Student: A methionine sits in a loop of this target, a PIN domain-containing protein from Gammaproteobacteria, right where a 74-residue helical minibinder is modelled to dock.

The target sequence is: MKLLVDNNILIQILAPSQTGLTHPETSAILDRVAERAQAFVSEAEKRNALILIPTPVLSEFLIGVEASKYQEYLDVLNGSACFEVVDFDTAAAIECAELPDRKELAQISPGQVASKLKYDRQIVGIALAAMTDEVWSHDDSLRKIASAKGLAIKSLADIEPPAVQGQMFPPDEDA

The starting binder is: SLEERAREVRRRVLEEMARGILDKASSTKSEFKLEQYREGVRRLIKDKEFDSDAFLEYLTPEQREFFLEQRAAV

Co-folded model of the target and the binder:
Amino acid sequence: MKLLVDNNILIQILAPSQTGLTHPETSAILDRVAERAQAFVSEAEKRNALILIPTPVLSEFLIGVEASKYQEYLDVLNGSACFEVVDFDTAAAIECAELPDRKELAQISPGQVASKLKYDRQIVGIALAAMTDEVWSHDDSLRKIASAKGLAIKSLADIEPPAVQGQMFPPDEDA
Amino acid sequence: SLEERAREVRRRVLEEMARGILDKASSTKSEFKLEQYREGVRRLIKDKEFDSDAFLEYLTPEQREFFLEQRAAV
Repeated sequence: MKLLVDNNILIQILAPSQTGLTHPETSAILDRVAERAQAFVSEAEKRNALILIPTPVLSEFLIGVEASKYQEYLDVLNGSACFEVVDFDTAAAIECAELPDRKELAQISPGQVASKLKYDRQIVGIALAAMTDEVWSHDDSLRKIASAKGLAIKSLADIEPPAVQGQMFPPDEDA
Repeated sequence: SLEERAREVRRRVLEEMARGILDKASSTKSEFKLEQYREGVRRLIKDKEFDSDAFLEYLTPEQREFFLEQRAAV
């Protein structure tokens, strides 16, 4: 089973920080995001799943960290059996070229700049070429483009943090 | 025809996917990742647009052995 992640999730796995990530359905701010990211990795290990990191996502991640730490992060990814860096290769380029044209994508994700749509197309192209089972992202544009290609879409809202009390008896949070 | 071109594009995508998997399988020491690559190759072999006999001609002896093992398991 292959689970592709975007940069917002990769950050919470490797270098957790304060974030404004939201439930995709309700727009409510998501709590305990770093703990959910650790639960995501633990669950992937239990399922014998491979966590895919597209090279454009890795590039975006590395831009956000100090250059002196690049090798440390790469060693973590390369030393772990459950992570795999996946390239924007020829197969991904062909899949990317076969995505709906820019006008159609602009309708799917209105108000996005051309460079963001280009980036999202590359990620979806990689996901298709890698035979990804689930795309994990909080990014509305990426989720919409991937969904339009029939990819299953997940987020850290779909995984509970450890030791969540109040879930046993109907604690009904606003949707 | 447009349909013939689309099938040719699909065949090429499948070949590039298979080539990428085999290159990774040749360079990994992780048995966990290697099993994921075996599964990936088996998924490709099952695709009706994938011509496994034509694909074999471009493989190294090690890649060919790995590929044929997966084809025999299908």

What surrounds that methionine?

Tutor: It is the target's Met131, and the binder's first two helices meet around it. Helix 1 also lies along a helical patch of the target, while helix 2 crosses strands and loops. Every structure and every effect on binding here is computed by a model that predicts and scores interfaces; nothing is measured.

Student: What happens when the binder takes Val9 to Ser, Val13 to Thr and Lys33 to Asn together?

Tutor: This candidate scores below the parent, meaning the best design so far, which is replaced only when something beats it. In the parent, Val9 rests against the target's Glu98, and Val13 against Ile94 and Glu95. Lys33 lies across the target's Leu50 and Ala81 and hydrogen-bonds to the backbone of Phe83. The candidate has no reliable placement, and the blame cannot be divided among the changes.

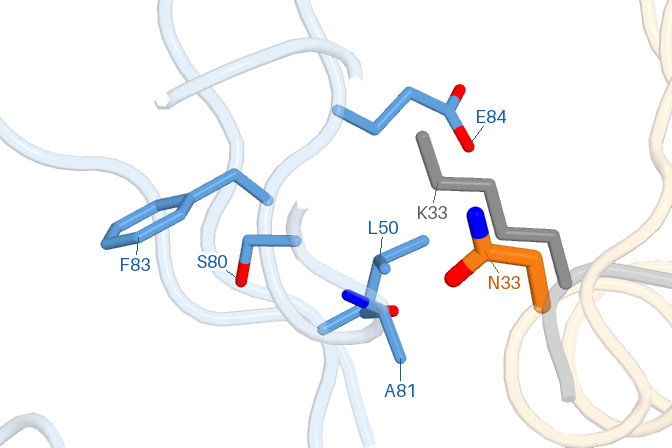
Binder Lys33 to Asn, with the old side chain gray, the new one orange, and target residues including Leu50, Ala81 and Phe83 blue. Throughout, dashed lines are the polar contacts of just the one model drawn; the text counts only contacts that most of the models share.

Student: What about Lys33 to Ile alone?

Tutor: Predicted affinity falls sharply, and the model cannot dock the binder with confidence. Isoleucine is hydrophobic, like lysine's stem, but it is shorter and has no amino group, so it probably cannot replace the link from helix 2 to the target's Phe83 backbone.

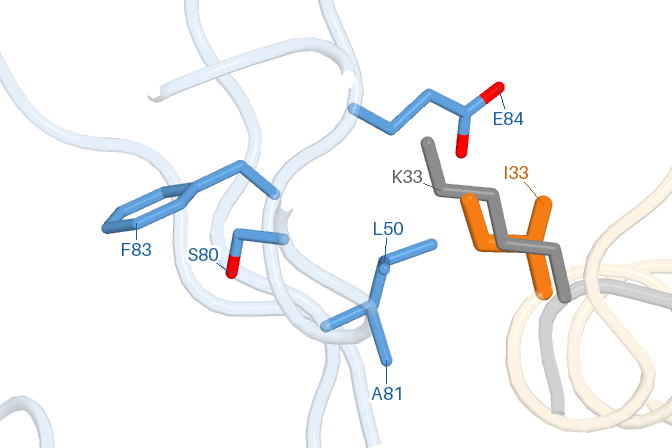
Binder Lys33 to Ile, beside target Leu50, Ala81 and Phe83.

Student: And Lys33 to Tyr?

Tutor: That is predicted to be harmful. Tyrosine can donate a hydrogen bond, but its rigid ring may be unable to follow lysine's path over the target's Leu50 and Ala81. The docking is too uncertain to confirm this.

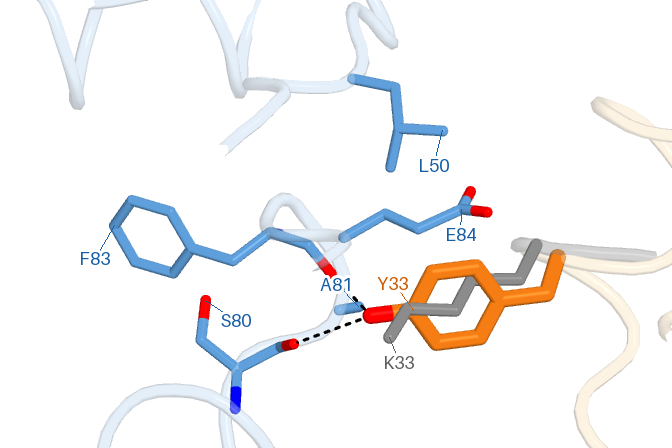
Binder Lys33 to Tyr, with target Leu50, Ala81, Phe83 and Glu84.

Student: How does Lys33 to Trp fare?

Tutor: It scores far below the parent, with no trustworthy arrangement of the complex. Tryptophan offers plenty of surface to bury, but this spot seems to suit a slender, flexible chain with a polar tip.

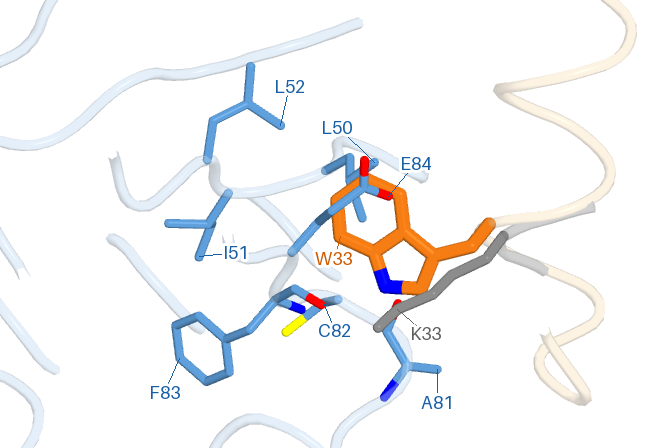
Binder Lys33 to Trp, overlaid on the parent's pose near target Leu50, Leu52, Ala81 and Phe83.

Student: Over on helix 1, what does Val13 to Tyr do?

Tutor: Predicted affinity falls a long way. Valine fits against the target's Ile94 and Glu95, and a much larger ring plausibly crowds that meeting of helices. The tyrosine's own contacts cannot be read reliably.

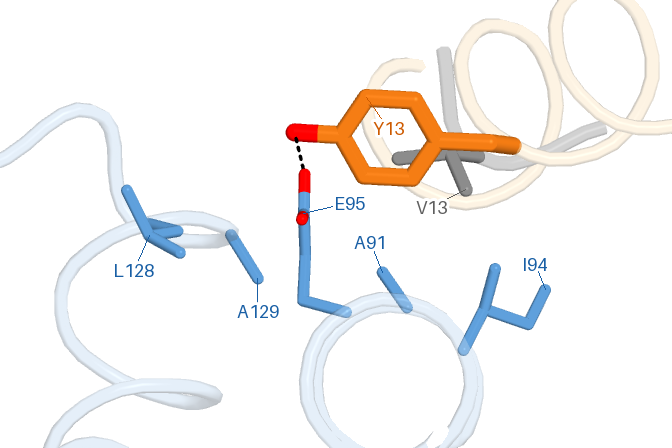
Binder Val13 to Tyr, among target Ala91, Ile94, Glu95 and Leu128.

Student: And Met17 to Gln?

Tutor: The candidate scores below the parent. Met17, on helix 1, nestles against the target's Ala129 and Met131. Glutamine has a similar length, but its amide probably suits those nonpolar neighbours poorly, and the binder's position becomes uncertain.

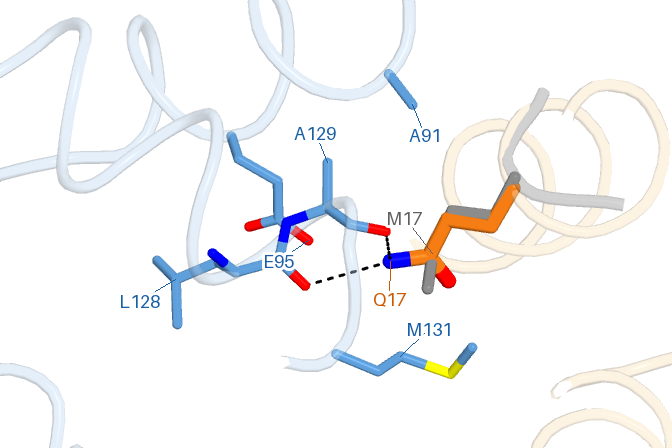
Binder Met17 to Gln, near target Leu128, Ala129 and Met131.

Student: What comes of Phe32 to Asn?

Tutor: Predicted affinity rises, and this candidate becomes the parent. The phenylalanine on helix 2 touches the target's Asn48, Leu50 and Ala81. Asparagine keeps the Asn48 contact and hydrogen-bonds to the backbone of Ala81. Loops often leave backbone groups available, so supplying a partner may outweigh the lost packing.

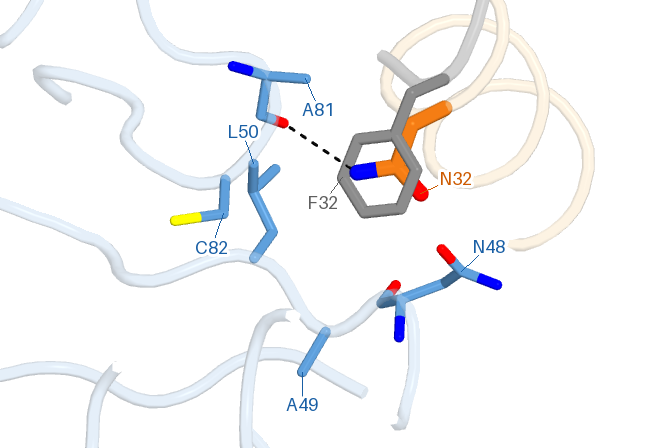
Binder Phe32 to Asn, beside target Asn48, Leu50 and Ala81.

Student: What about Gly40 to Leu?

Tutor: It is predicted to be harmful. Glycine, on helix 2, only grazes the target's Met131, whereas leucine presses against both Met131 and Lys2. The added contact does not explain the drop.

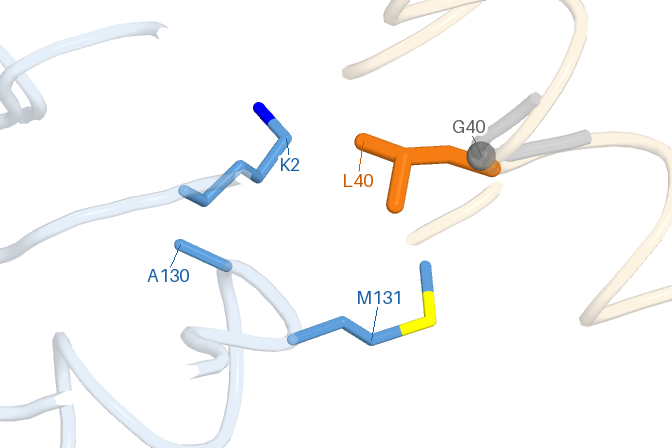
Binder Gly40 to Leu, with target Lys2, Ala130 and Met131.

Student: Suppose Met17 to Lys, Lys33 to Tyr and Tyr37 to Lys come together.

Tutor: That combination scores far below the parent and cannot be placed dependably. It removes the methionine beside the target's Met131, the lysine bonded to its Phe83, and the tyrosine that lies against and hydrogen-bonds to its Glu84. Lys33 to Tyr is unfavorable alone in the starting design, but each change's share here is unknown.

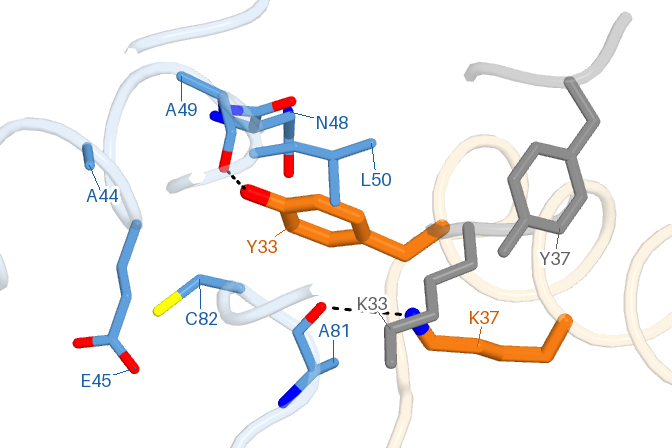
Binder Lys33 to Tyr and Tyr37 to Lys, with target residues including Asn48, Leu50 and Ala81.

Student: How does Gln36 to His compare?

Tutor: It scores above the parent and is carried forward. Glutamine, on helix 2, touches the target's Leu50 and hydrogen-bonds to the backbones of Met1 and Asn48. Histidine keeps the Asn48 bond and lays its ring against Met1, Ala49 and Leu50. The binder's Lys33 also gains contact with the target's Ala81 and a bond to the Ser80 backbone, so the whole region may sit more snugly.

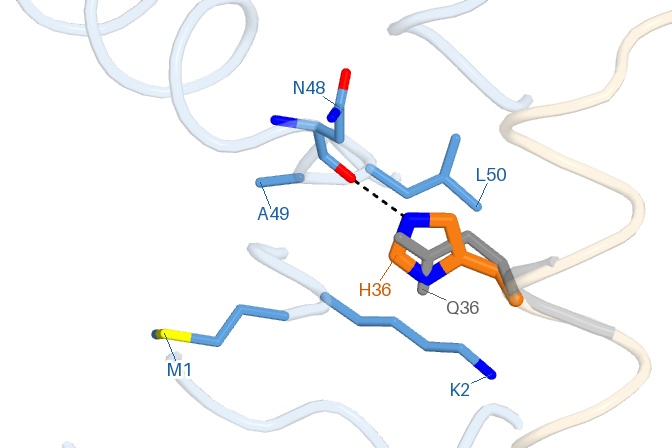
Binder Gln36 to His, among target Met1, Asn48, Ala49 and Leu50.

Student: And Glu16 to Leu?

Tutor: This change is predicted to be helpful, and it is kept. Both side chains reach from helix 1 to the target's Thr90 and Ala91, but leucine probably covers these small, uncharged residues without the cost of stripping water from a carboxylate. The binder's Lys33 loses its bond to the target's Ser80, which suggests that bond is dispensable.

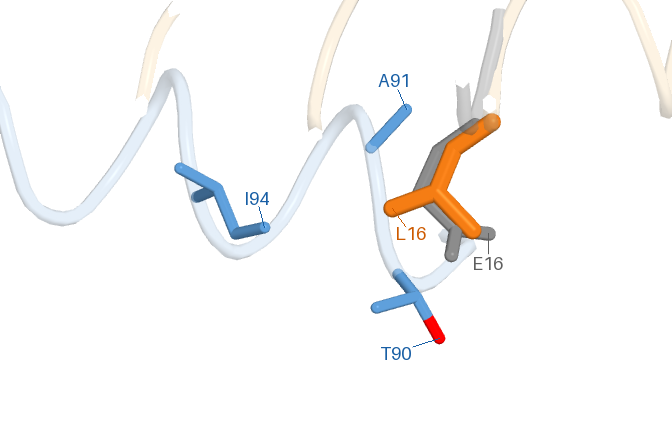
Binder Glu16 to Leu, beside target Thr90, Ala91 and Ile94.

Student: What does Lys24 to Tyr do?

Tutor: Predicted affinity falls. Lysine forms a salt bridge from helix 1 to the target's Glu84, while tyrosine merely brushes Val85, Val86 and Asp87. A charge pair seems to be traded for very little packing.

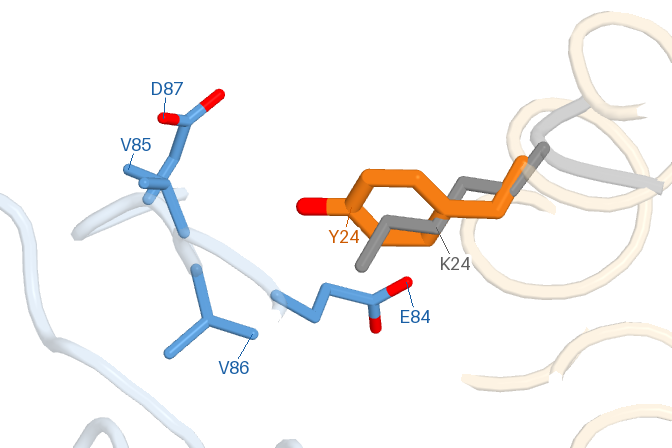
Binder Lys24 to Tyr, near target Glu84, Val85, Val86 and Asp87.

Student: What about Asn32 to Tyr, Leu44 to Ile and Tyr58 to Glu together?

Tutor: The candidate scores above the parent and replaces it. Tyr32 spreads over the target's Asn48, Ala49, Ala81 and Cys82, and bonds to the backbone of Ala49 instead of Ala81. Ile44 touches the target's Met131, as leucine does, and position 58, on helix 3, makes no lasting target contact either way. Tyrosine's pairing of a ring with a hydrogen bond is a tempting explanation, but no candidate isolates it.

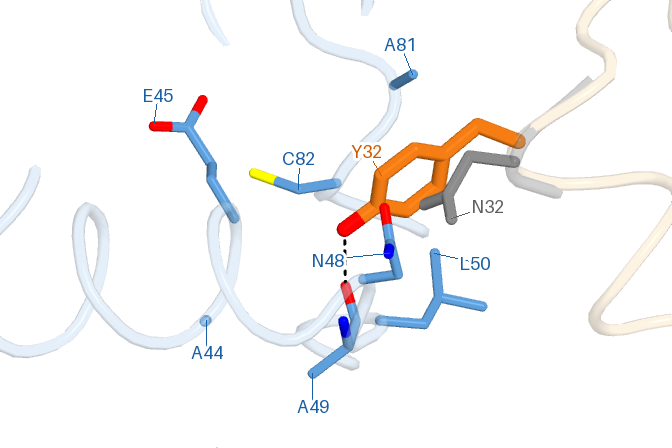
Binder Asn32 to Tyr, among target Asn48, Ala49, Ala81 and Cys82.

Student: In this parent, how does Lys33 to Leu fare?

Tutor: It is predicted to be very harmful, leaving the docking unresolved. Leucine could in principle cover the target's Leu50 and Ala81, but its side chain cannot bond to Phe83. As with the other replacements, lysine's reach and charged tip together seem hard to imitate.

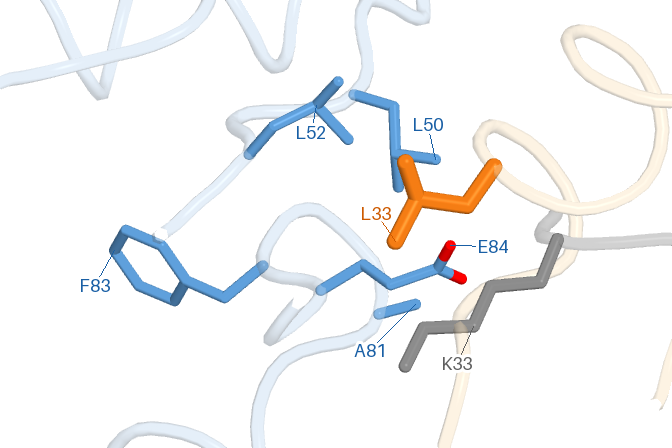
Binder Lys33 to Leu, overlaid on the parent's pose beside target Leu50, Ala81 and Phe83.

Student: And Glu39 to Ser?

Tutor: That is predicted to be harmless, scoring about level with the parent, which stays as it is. The glutamate on helix 2 only skims the target's Met1, and serine has no consistent contact, so there is apparently little to lose.

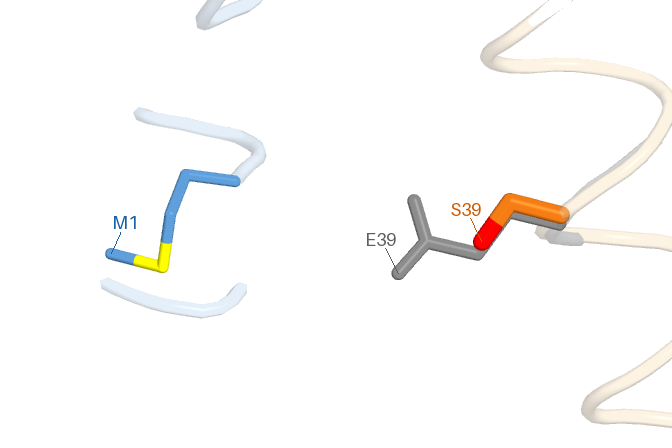
Binder Glu39 to Ser, with target Met1.

Student: What happens with Arg43 to Ile?

Tutor: Predicted affinity falls steeply. Although it lies near the target's like-charged Lys2, this helix 2 arginine leans on Met131, hydrogen-bonds to its backbone and forms a salt bridge with Asp133. An isoleucine side chain can supply neither polar interaction, which may be why the model finds no convincing placement.

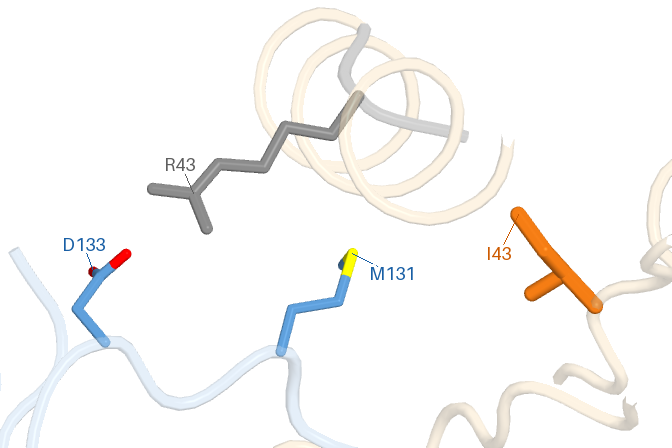
Binder Arg43 to Ile, overlaid on the parent's pose near target Met131 and Asp133.

Student: Which design ranks highest overall?

Tutor: The one that differs from the start by Glu16 to Leu, Phe32 to Tyr, Gln36 to His, Leu44 to Ile and Tyr58 to Glu. It scores far above the start, and its interface is predicted with confidence.

Its sequence is: SLEERAREVRRRVLELMARGILDKASSTKSEYKLEHYREGVRRIIKDKEFDSDAFLEELTPEQREFFLEQRAAV

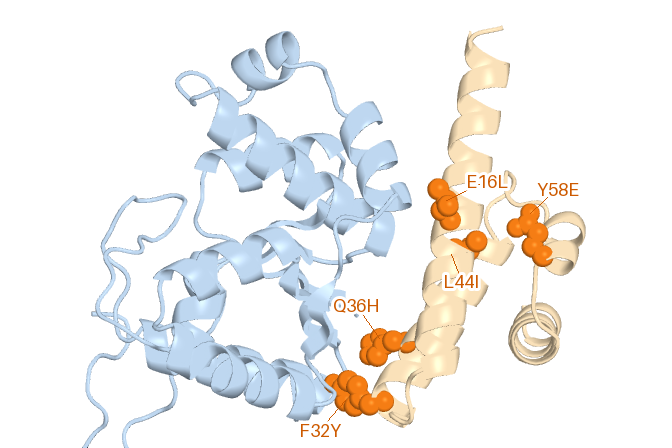
The whole final complex, with the target pale blue, the binder pale orange, and side chains that differ from the start as orange spheres.

Student: So what does this target want from a binder?

Tutor: On helix 1, the predictions favor nonpolar side chains of fitting size: compact Val13 against the target's Ile94 and Glu95, Leu16 over Thr90 and Ala91, and Met17 beside Ala129 and Met131. Positive charges flank them, with Lys24 pairing with the target's Glu84 and Arg10, which no candidate varies, with Glu95.

On helix 2, they favor residues that both pack and hydrogen-bond to the target's backbone: Lys33 to Phe83, His36 to Asn48, Asn or Tyr at position 32 to the nearby loops, and Arg43 to Met131, with its salt bridge to Asp133. The binder's Tyr37 and Ile44 add contacts, though neither position is tested alone.

The predictions argue most strongly against replacing Lys33 or Arg43 or putting a large ring at position 13. They also disfavor a polar residue at 17, losing the charge at 24, and filling position 40 with leucine.